The target is a bacterial flavin reductase like domain-containing protein.

Target sequence: MESDQFRGIMRQLATGVTVVTSRSGTEPVGMTVSAFNSVAVDPPLVLVCLTVGGATTMAVSATNKFTVNILADDQAELSNRFAFTEQEQRFDELEWTWTELGTPRLHGLLAHLDCEVTDAVVAGDHVVFIGAVVGGDRHDGTPLMYTDGGYHRPEPIGS

Starting minibinder sequence: SQEEIEEAYDEYVEEAFSIYDTMLQTIEDEGGSEEAKLLLKREFTLLMFRSSKLVNQVIKALNQ

Backbone model:
């Protein structure tokens, strides 16, 4: 299967949008990730898939810590920032705080999950990290969705 | 102490990335393949994960 065909098929699966964040030395790093899912409830485990060789990927590997920042529907610009701008500029003039794990938590989120890596598997040009959830919170709001190459808001069915 | 182990690990991480950067640059300077660069990136990622996991396990053991 050709790469363009694969991407076209995957765009049909609507997802939430996350920014995965970690720490490189003393500096915050992060990248936009749609390849996020729950894995287990007891214990609470998640997965994220990160590109091999990226700054965030290397930081997660070196620290075993990451935060999943689940974006709200008014945060499409934040999603684009962590996907397309230079790593050194991603946190410029942005409101965020360090978690107890030493990972960045962005502000205005729908939710966040603070994770410790328990396993890592290299798969092609990505690493699948399994994270044990050790903290998190949620807020009122509507999720940012990504499908068919664009950002969307969910609407209730049957109203 | 936990602080001594954490400080030693931070120094190790700095040196490990410096060595990695040198190896990656050498591959590029000598016309190495994209396959060789990908191999280095994959194996270094796993090395850092295993190193971090070991340090966290040792710290856990000290706090038992």
């Amino acid at each position: 299967m050709e790469s363009d065909q694969f991407r076209g098929i995957m765009r049909q699966l609507a997802t939430g949008v996350t920014v995965v964040t970690s720490r490189s030395g003393t500096e915050p790093v992060g990248m936009t990730v749609s390849a996020f899912n729950s894995v287990a409830v007891d214990p609470p485990l998640v997965l994220v898939c990160l590109t091999v060789g990226g700054a965030t990927t290397m930081a997660v590997s070196a620290t075993n810590k990451f935060t999943v920042n689940i974006l709200a529907d008014d945060q499409a610009e934040l999603s684009n920032r962590f996907a397309f701008t230079e790593q050194e500029q991603r946190f410029d003039e942005l409101e965020w705080t360090w978690t107890e794990l030493g990972t960045p938590r962005l502000h205005g989120l729908l939710a966040h999950l603070d994770c410790e890596v328990t396993d890592a598997v290299v798969a092609g040009d990505h690493v699948v990290f399994i994270g044990a959830v050790v903290g998190g919170d949620r807020h009122d709001g509507t999720p940012l969705m990504y499908t068919d190459g664009g950002y969307h808001r969910p609407e209730p069915i049957g109203s | 102490s936990q602080e001594e182990i954490e400080e030693a690990y931070d120094e190790y991480v700095e040196e490990a990335f410096s060595i990695y950067d040198t190896m990656l640059q050498t591959i590029e300077d000598e016309g190495g393949s994209e396959e060789a660069k990908l191999l280095l990136k994959r194996e270094f990622t796993l090395l850092m994960f295993r190193s971090s996991k070991l340090v966290n396990q040792v710290i856990k053991a000290l706090n038992q």

All structures and changes in binding described here are computed predictions, not laboratory measurements.

The first variant has glutamine in place of the binder's Phe49, a helix 2 residue that lies against target Asn64, Val117, Asp119 and Ala120 and shares a backbone hydrogen bond with Ser61. It is a poorer predicted binder than the starting design, which remains the current lead. No reliable bound arrangement emerges, possibly because a polar amide cannot supply the packing of an aromatic ring.

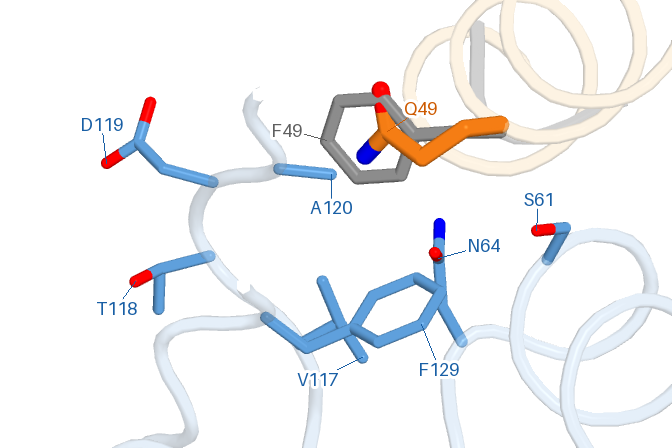
Glutamine (orange) in place of Phe49 (gray), with target residues including Ser61, Asn64, Val117 and Ala120 in blue. Dashes in these pictures mark polar contacts in a single prediction; a bond that most other predictions lack is treated as absent in the text.

The next variant combines arginine in place of Tyr9, which hydrogen-bonds from helix 1 to the backbone of target Ala62, with isoleucine in place of Leu46, which touches target Val122 from helix 2. It comes out behind in the prediction. Ile46 adds contact with target Ala120, but Arg9 finds no lasting partner. Losing the tyrosine's bond may be the cost, although the two effects are not separated.

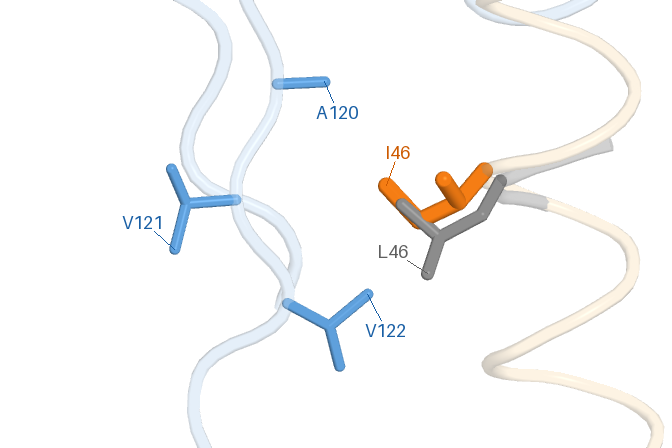
Isoleucine in place of Leu46, with target Ala120, Val121 and Val122.

Valine in place of Thr45 alters a helix 2 residue that rests on target Val127. This variant is predicted to bind more tightly and becomes the current lead. Val45 touches target Val52 and Met58 as well as Val127, and its backbone hydrogen-bonds to Ser61. Valine has threonine's branched shape with a methyl for the hydroxyl, which probably suits these largely nonpolar surroundings.

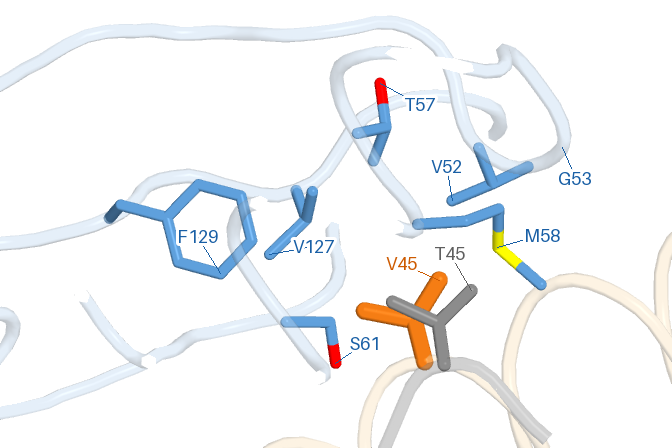
Valine in place of Thr45, with target Val52, Met58, Ser61 and Val127.

Tyrosine in place of Phe49, which now lies along target Asn64 and strand residues Val117 to Ala120, is paired with phenylalanine in place of Leu54, which has no stable target contact. Predicted binding is essentially unchanged, and neither replacement is kept. Tyr49 preserves most of the packing and hydrogen-bonds to the backbone of target Thr118, while Phe54 stays unengaged. The site appears to accept either ring.

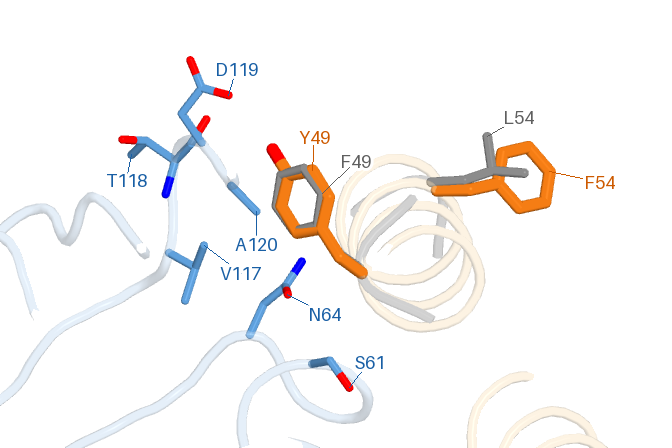
Tyrosine in place of Phe49 and phenylalanine in place of Leu54, with target Asn64, Val117 and Thr118.

Another variant has glutamine in place of Arg42 and glycine in place of Ser52, both in helix 2. Arg42 touches target Val52 and Val122 and bonds to the Gly124 backbone, while Ser52 touches target Ala62 and Asn64 and bonds to the backbones of Ala62 and Thr63. The pair comes out ahead in the prediction and is carried forward.

Gln42 retains the Val122 contact and the Gly124 bond, whereas Gly52 only grazes the target. Elsewhere, binder Asp10 gains a salt bridge to target Arg23, binder Val13 meets target Ala62, and the backbone of binder Lys53 bonds to target Asn64. Removing the serine side chain may let the helices settle closer, but neither replacement can be credited alone.

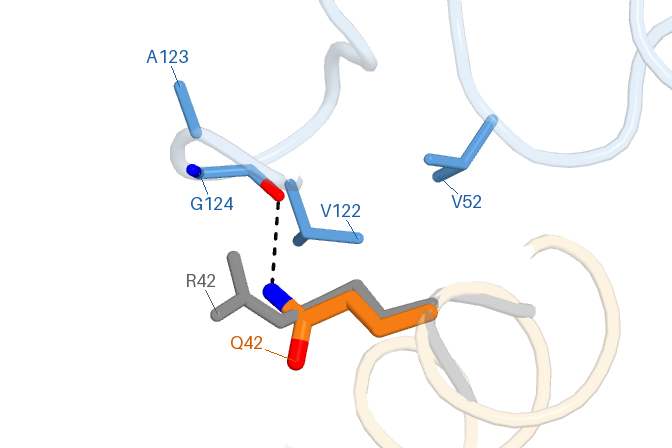
Glutamine in place of Arg42, with target Val52, Val122 and Gly124.

Phenylalanine in place of Gln42 changes the residue that touches target Val122 and bonds to the Gly124 backbone. The result is a much poorer predicted binder than the current lead. The ring contacts target Val52, Val122 and Gly124 but cannot make the hydrogen bond, and binder Leu38 loses touch with target Asp125. A polar group seems more useful beside this loop than added hydrophobic bulk.

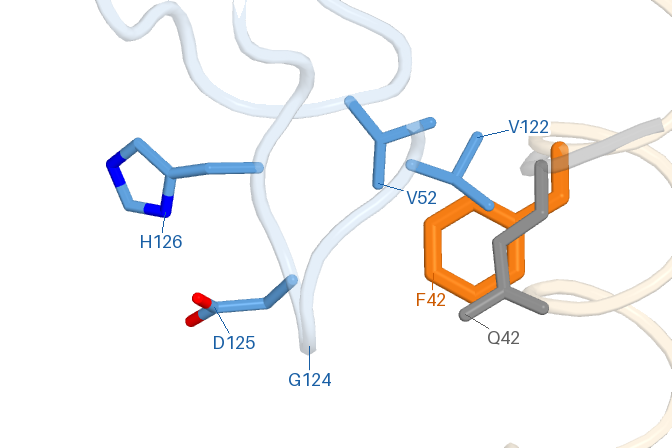
Phenylalanine in place of Gln42, with target Val52, Val122, Gly124 and Asp125.

Threonine in place of Met48 shortens a helix 2 side chain lying against target Ser61 and Ala62. The variant comes out level in the prediction, so the current lead stands. Thr48 reaches the same residues, while target Met58 loses contact with binder Tyr20 and gains it with binder Val45. Methionine's length is apparently dispensable here.

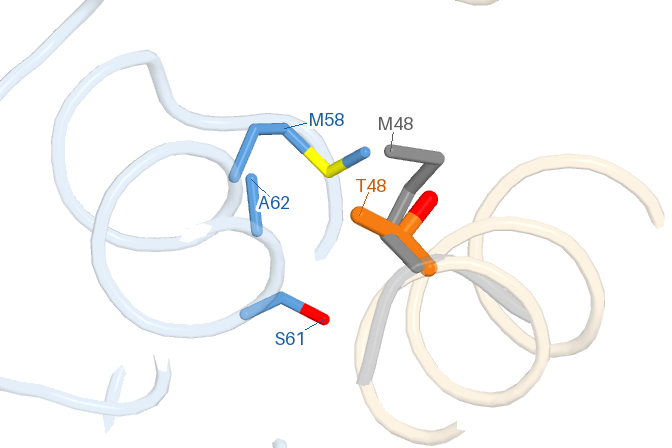
Threonine in place of Met48, with target Met58, Ser61 and Ala62.

Leucine in place of Met48, beside target Ser61 and Ala62, comes next with leucine in place of Phe49, beside target Asn64, Val117, Asp119 and Ala120. This variant is predicted to bind far more weakly. Leu48 keeps its neighbours and adds target Met58, but Leu49 shifts to target Ser61, Ala120 and Phe129, and backbone hydrogen bonds to Ser61 and Asn64 disappear. The missing ring is the likelier cause, though Leu48 may contribute.

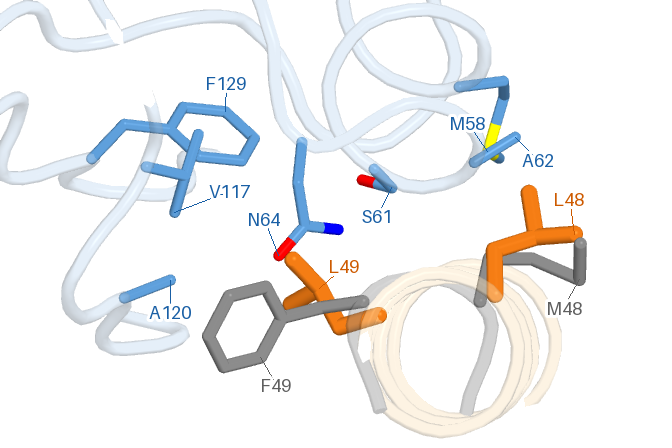
Leucine in place of both Met48 and Phe49, with target Met58, Ser61, Ala120 and Phe129.

Glycine in place of Lys60 removes a side chain near the end of helix 2 that has no persistent target contact. Predicted binding stays about the same, and the lysine is retained. Gly60 is equally uninvolved, consistent with a position outside the interface.

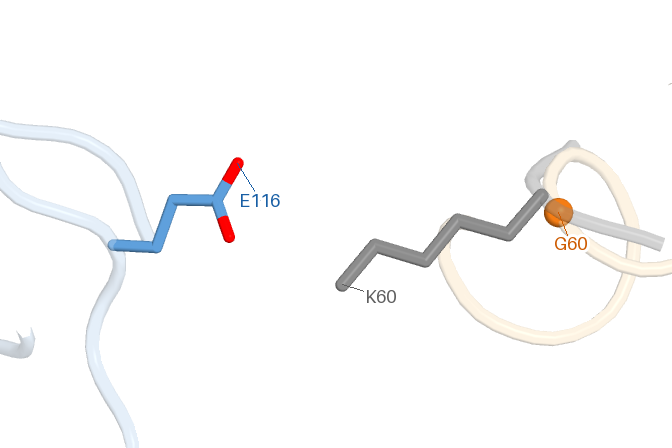
Glycine in place of Lys60, with target Glu116.

The following variant has valine in place of Gln42, the partner of target Val122 and Gly124, and valine in place of Lys53, whose backbone bonds to target Asn64. It comes out far behind in the prediction. Val53 keeps its backbone bond, but Val42 touches target Val52 and Val122 without bonding to Gly124, and binder Phe49 loses its backbone bonds to target Ser61 and Asn64. As with Phe42, losing the amide is a plausible cause, although Val53 may share responsibility.

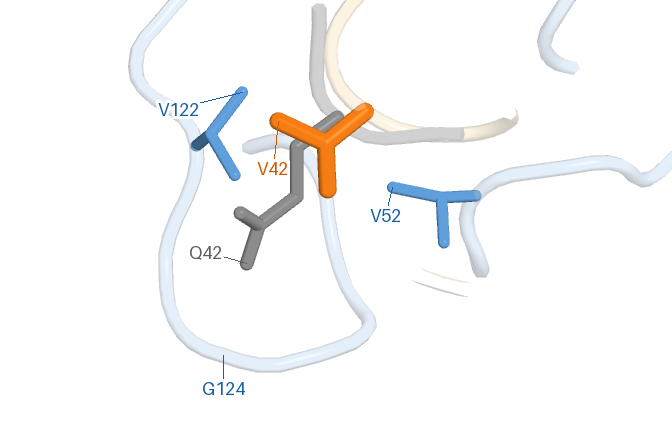
Valine in place of Gln42, with target Val52, Val122 and Gly124.

Threonine in place of Asp10, the helix 1 residue paired with target Arg23, accompanies tyrosine in place of Lys53, which bonds through its backbone to target Asn64. Together they give a poorer predicted binder. Tyr53 maintains the backbone bond, whereas Thr10 makes no regular contact. This points to the lost salt bridge, without excluding an effect of the tyrosine.

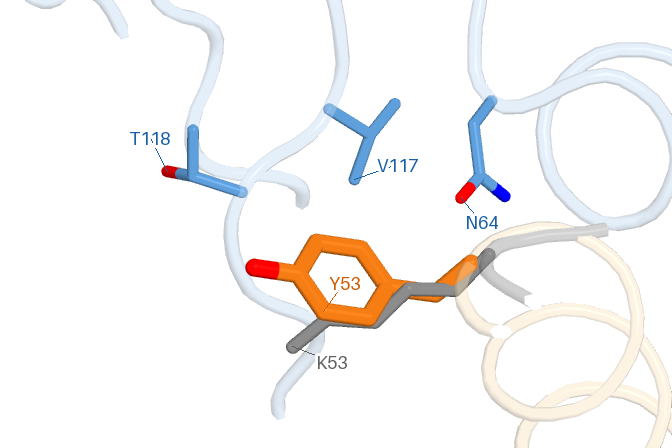
Tyrosine in place of Lys53, with target Asn64, Val117 and Thr118.

Glutamine in place of Phe49 returns, now with histidine in place of Lys53. Both original residues bond through their backbones to target Asn64, and the ring also covers target Val117, Asp119 and Ala120. The variant is predicted to bind more weakly than the current lead. Gln49 hydrogen-bonds to target Ser61 and Asn64 but loses Asp119, and His53 only brushes Asn64 and Val117. The added polar bonds apparently do not make up for the lost ring and the lost bond at position 53.

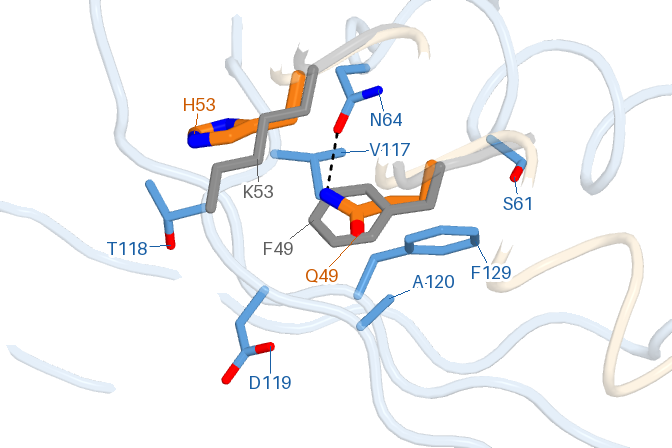
Glutamine in place of Phe49 and histidine in place of Lys53, with target Ser61, Asn64 and Val117.

Leucine in place of Phe49 is then tried alone, at the site formed by target Asn64, Val117, Asp119 and Ala120. In the prediction it falls behind the current lead. Leu49 packs against target Ser61 and Phe129 instead, and binder Val45 and Lys53 lose their backbone bonds to the target. Hydrophobicity alone seems insufficient, and a broad, flat ring probably spans this surface better.

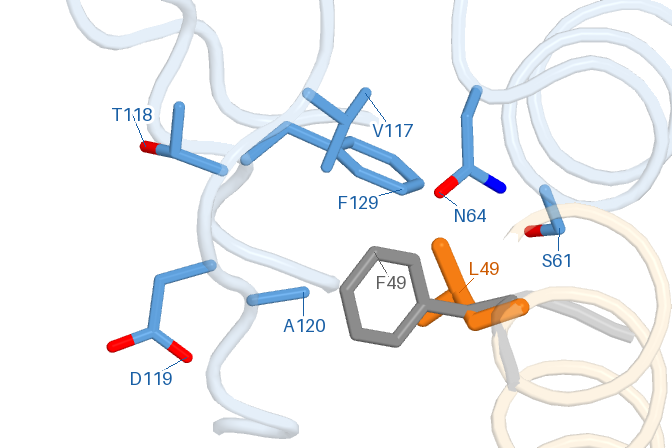
Leucine in place of Phe49, with target Ser61, Asn64, Val117 and Phe129.

Aspartate in place of Gly52 adds a charged side chain where the binder only skims target Ala62 and Asn64. The variant is predicted to bind much more weakly. Asp52 touches target Thr63 and hydrogen-bonds to Asn64, yet the binder loses the Asp10 salt bridge, the Val13 contact and the Val45 backbone bond. A side chain of this size probably shifts the binder, trading contacts across the interface for a local gain.

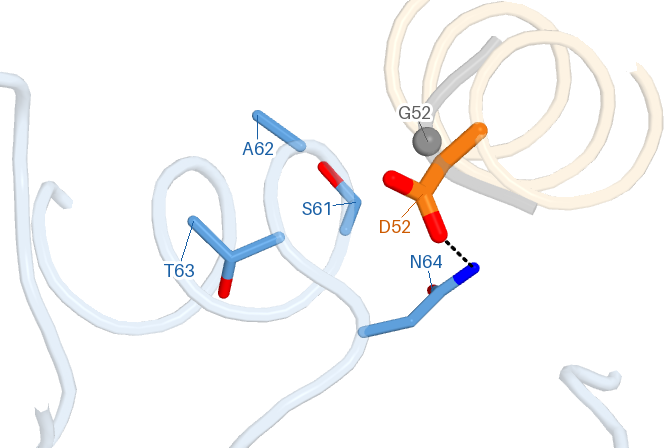
Aspartate in place of Gly52, with target Ser61, Ala62, Thr63 and Asn64.

Lysine in place of Val45, which rests on target Val127 and bonds to Ser61, is combined with arginine in place of Asn56, which bonds from helix 2 to the backbone of target Thr63. This is a far poorer predicted binder, and it cannot be placed on the target with confidence. Burying a charge in the nonpolar patch around position 45 is a reasonable suspect, but there are no contacts to confirm it or to clear Arg56.

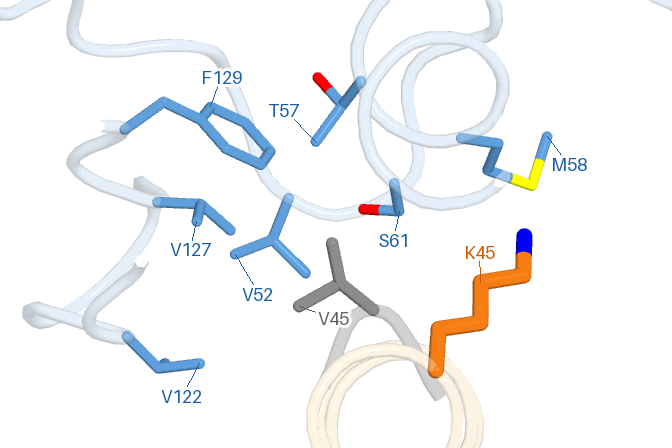
Lysine in place of Val45, with target Val52, Met58, Val122 and Val127.

The next variant has leucine in place of Phe17, which touches target Met58 from helix 1, and glutamate in place of Leu39, a helix 2 residue with no stable target contact. It is a better predicted binder and becomes the current lead. Leu17 still touches Met58, binder Val45 regains contact with that residue, and Glu39 stays off the interface. The smaller leucine may fit more easily, or glutamate may suit an exposed position. The contacts do not settle this, since Val45 also reaches Met58 in several variants that fare worse.

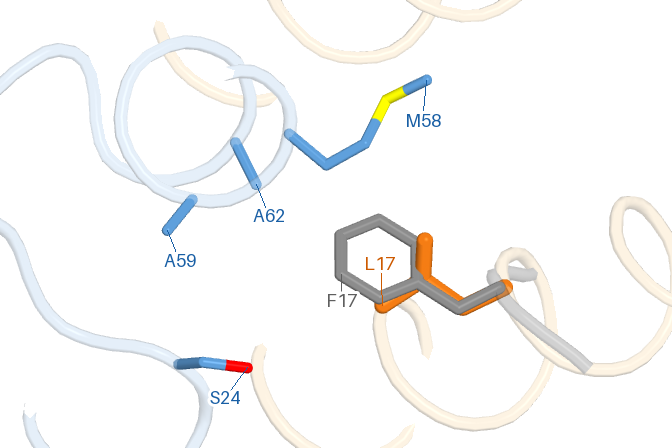
Leucine in place of Phe17, with target Met58, Ala59 and Ala62.

Isoleucine in place of Leu38, which lies against target Asp125, is paired with histidine in place of Gly52, which lightly touches target Ala62 and Asn64. The prediction puts this variant far behind the current lead. Ile38 only grazes target Gly124. His52 hydrogen-bonds to target Thr63 and Asn64, but binder Tyr9, Leu17 and Leu46 lose packing against target Ala62, Met58 and Ala120, respectively. The resemblance to Asp52 suggests crowding at position 52, though Ile38 may add to the loss.

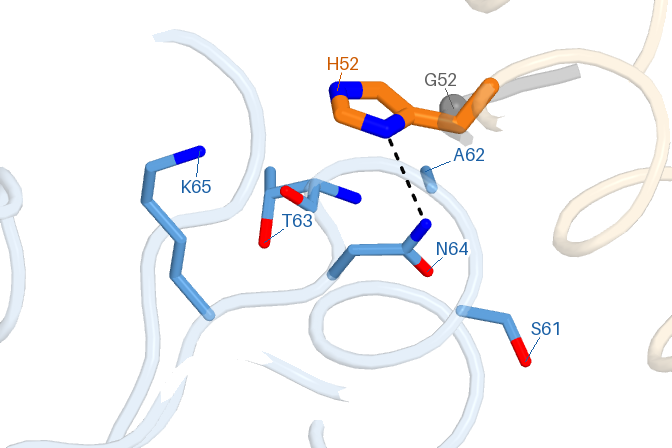
Histidine in place of Gly52, with target Ala62, Thr63 and Asn64.

Leucine in place of Phe49 is tried again in the current lead, where the ring still contacts target Asn64, Val117, Asp119 and Ala120. This time the variant is predicted to bind far more weakly. No dependable complex is obtained, so contacts cannot explain the larger drop, but its direction agrees with a preference for an aromatic residue.

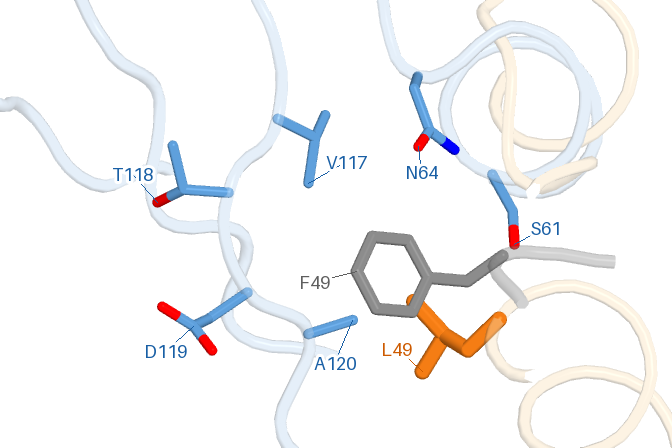
Leucine in place of Phe49, laid onto the earlier design's pose, with target Asn64, Val117, Asp119 and Ala120.

The best design overall carries leucine in place of Phe17, glutamate in place of Leu39, glutamine in place of Arg42, valine in place of Thr45 and glycine in place of Ser52. It is predicted to bind far more tightly than the starting design, and its interface is modelled with confidence.

Final sequence: SQEEIEEAYDEYVEEALSIYDTMLQTIEDEGGSEEAKLELKQEFVLLMFRSGKLVNQVIKALNQ

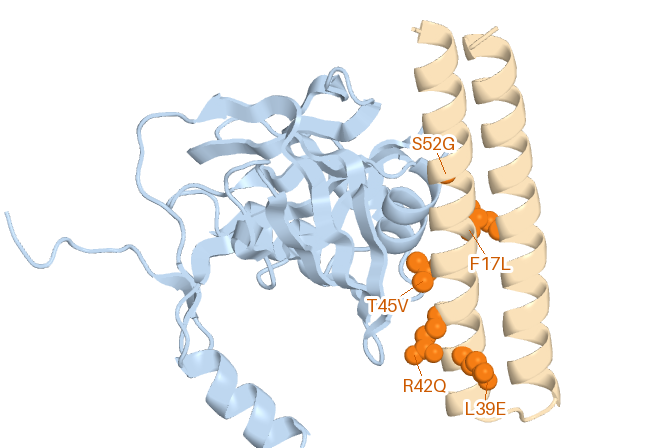
The whole final complex, with the target in pale blue, the binder in pale orange and the side chains that differ from the start as orange spheres.

Against this target, the predictions favor a binder whose helix 2 carries a nonpolar core with polar contacts at its edges. Binder position 49 does best with an aromatic ring, phenylalanine or apparently tyrosine, across target Asn64, Val117, Asp119 and Ala120. Position 45 favors a small hydrophobic residue such as valine against target Met58 and Val127. Position 42 appears to need a hydrogen-bond donor such as glutamine for the backbone of target Gly124, and position 52 appears best left very small. Position 48 tolerates threonine, and position 60 tolerates glycine.

In the favored design, helix 1 adds Tyr9 and Val13 at target Ala62, Leu17 and Tyr20 at target Met58, and the acidic Asp10 opposite target Arg23. The predictions argue against leucine or glutamine at binder position 49, purely hydrophobic side chains at 42 and larger residues at 52, even when these form new local contacts. On the less direct evidence of paired replacements, they also disfavor placing a charge at 45 or giving up the polar contacts of Tyr9 and Asp10.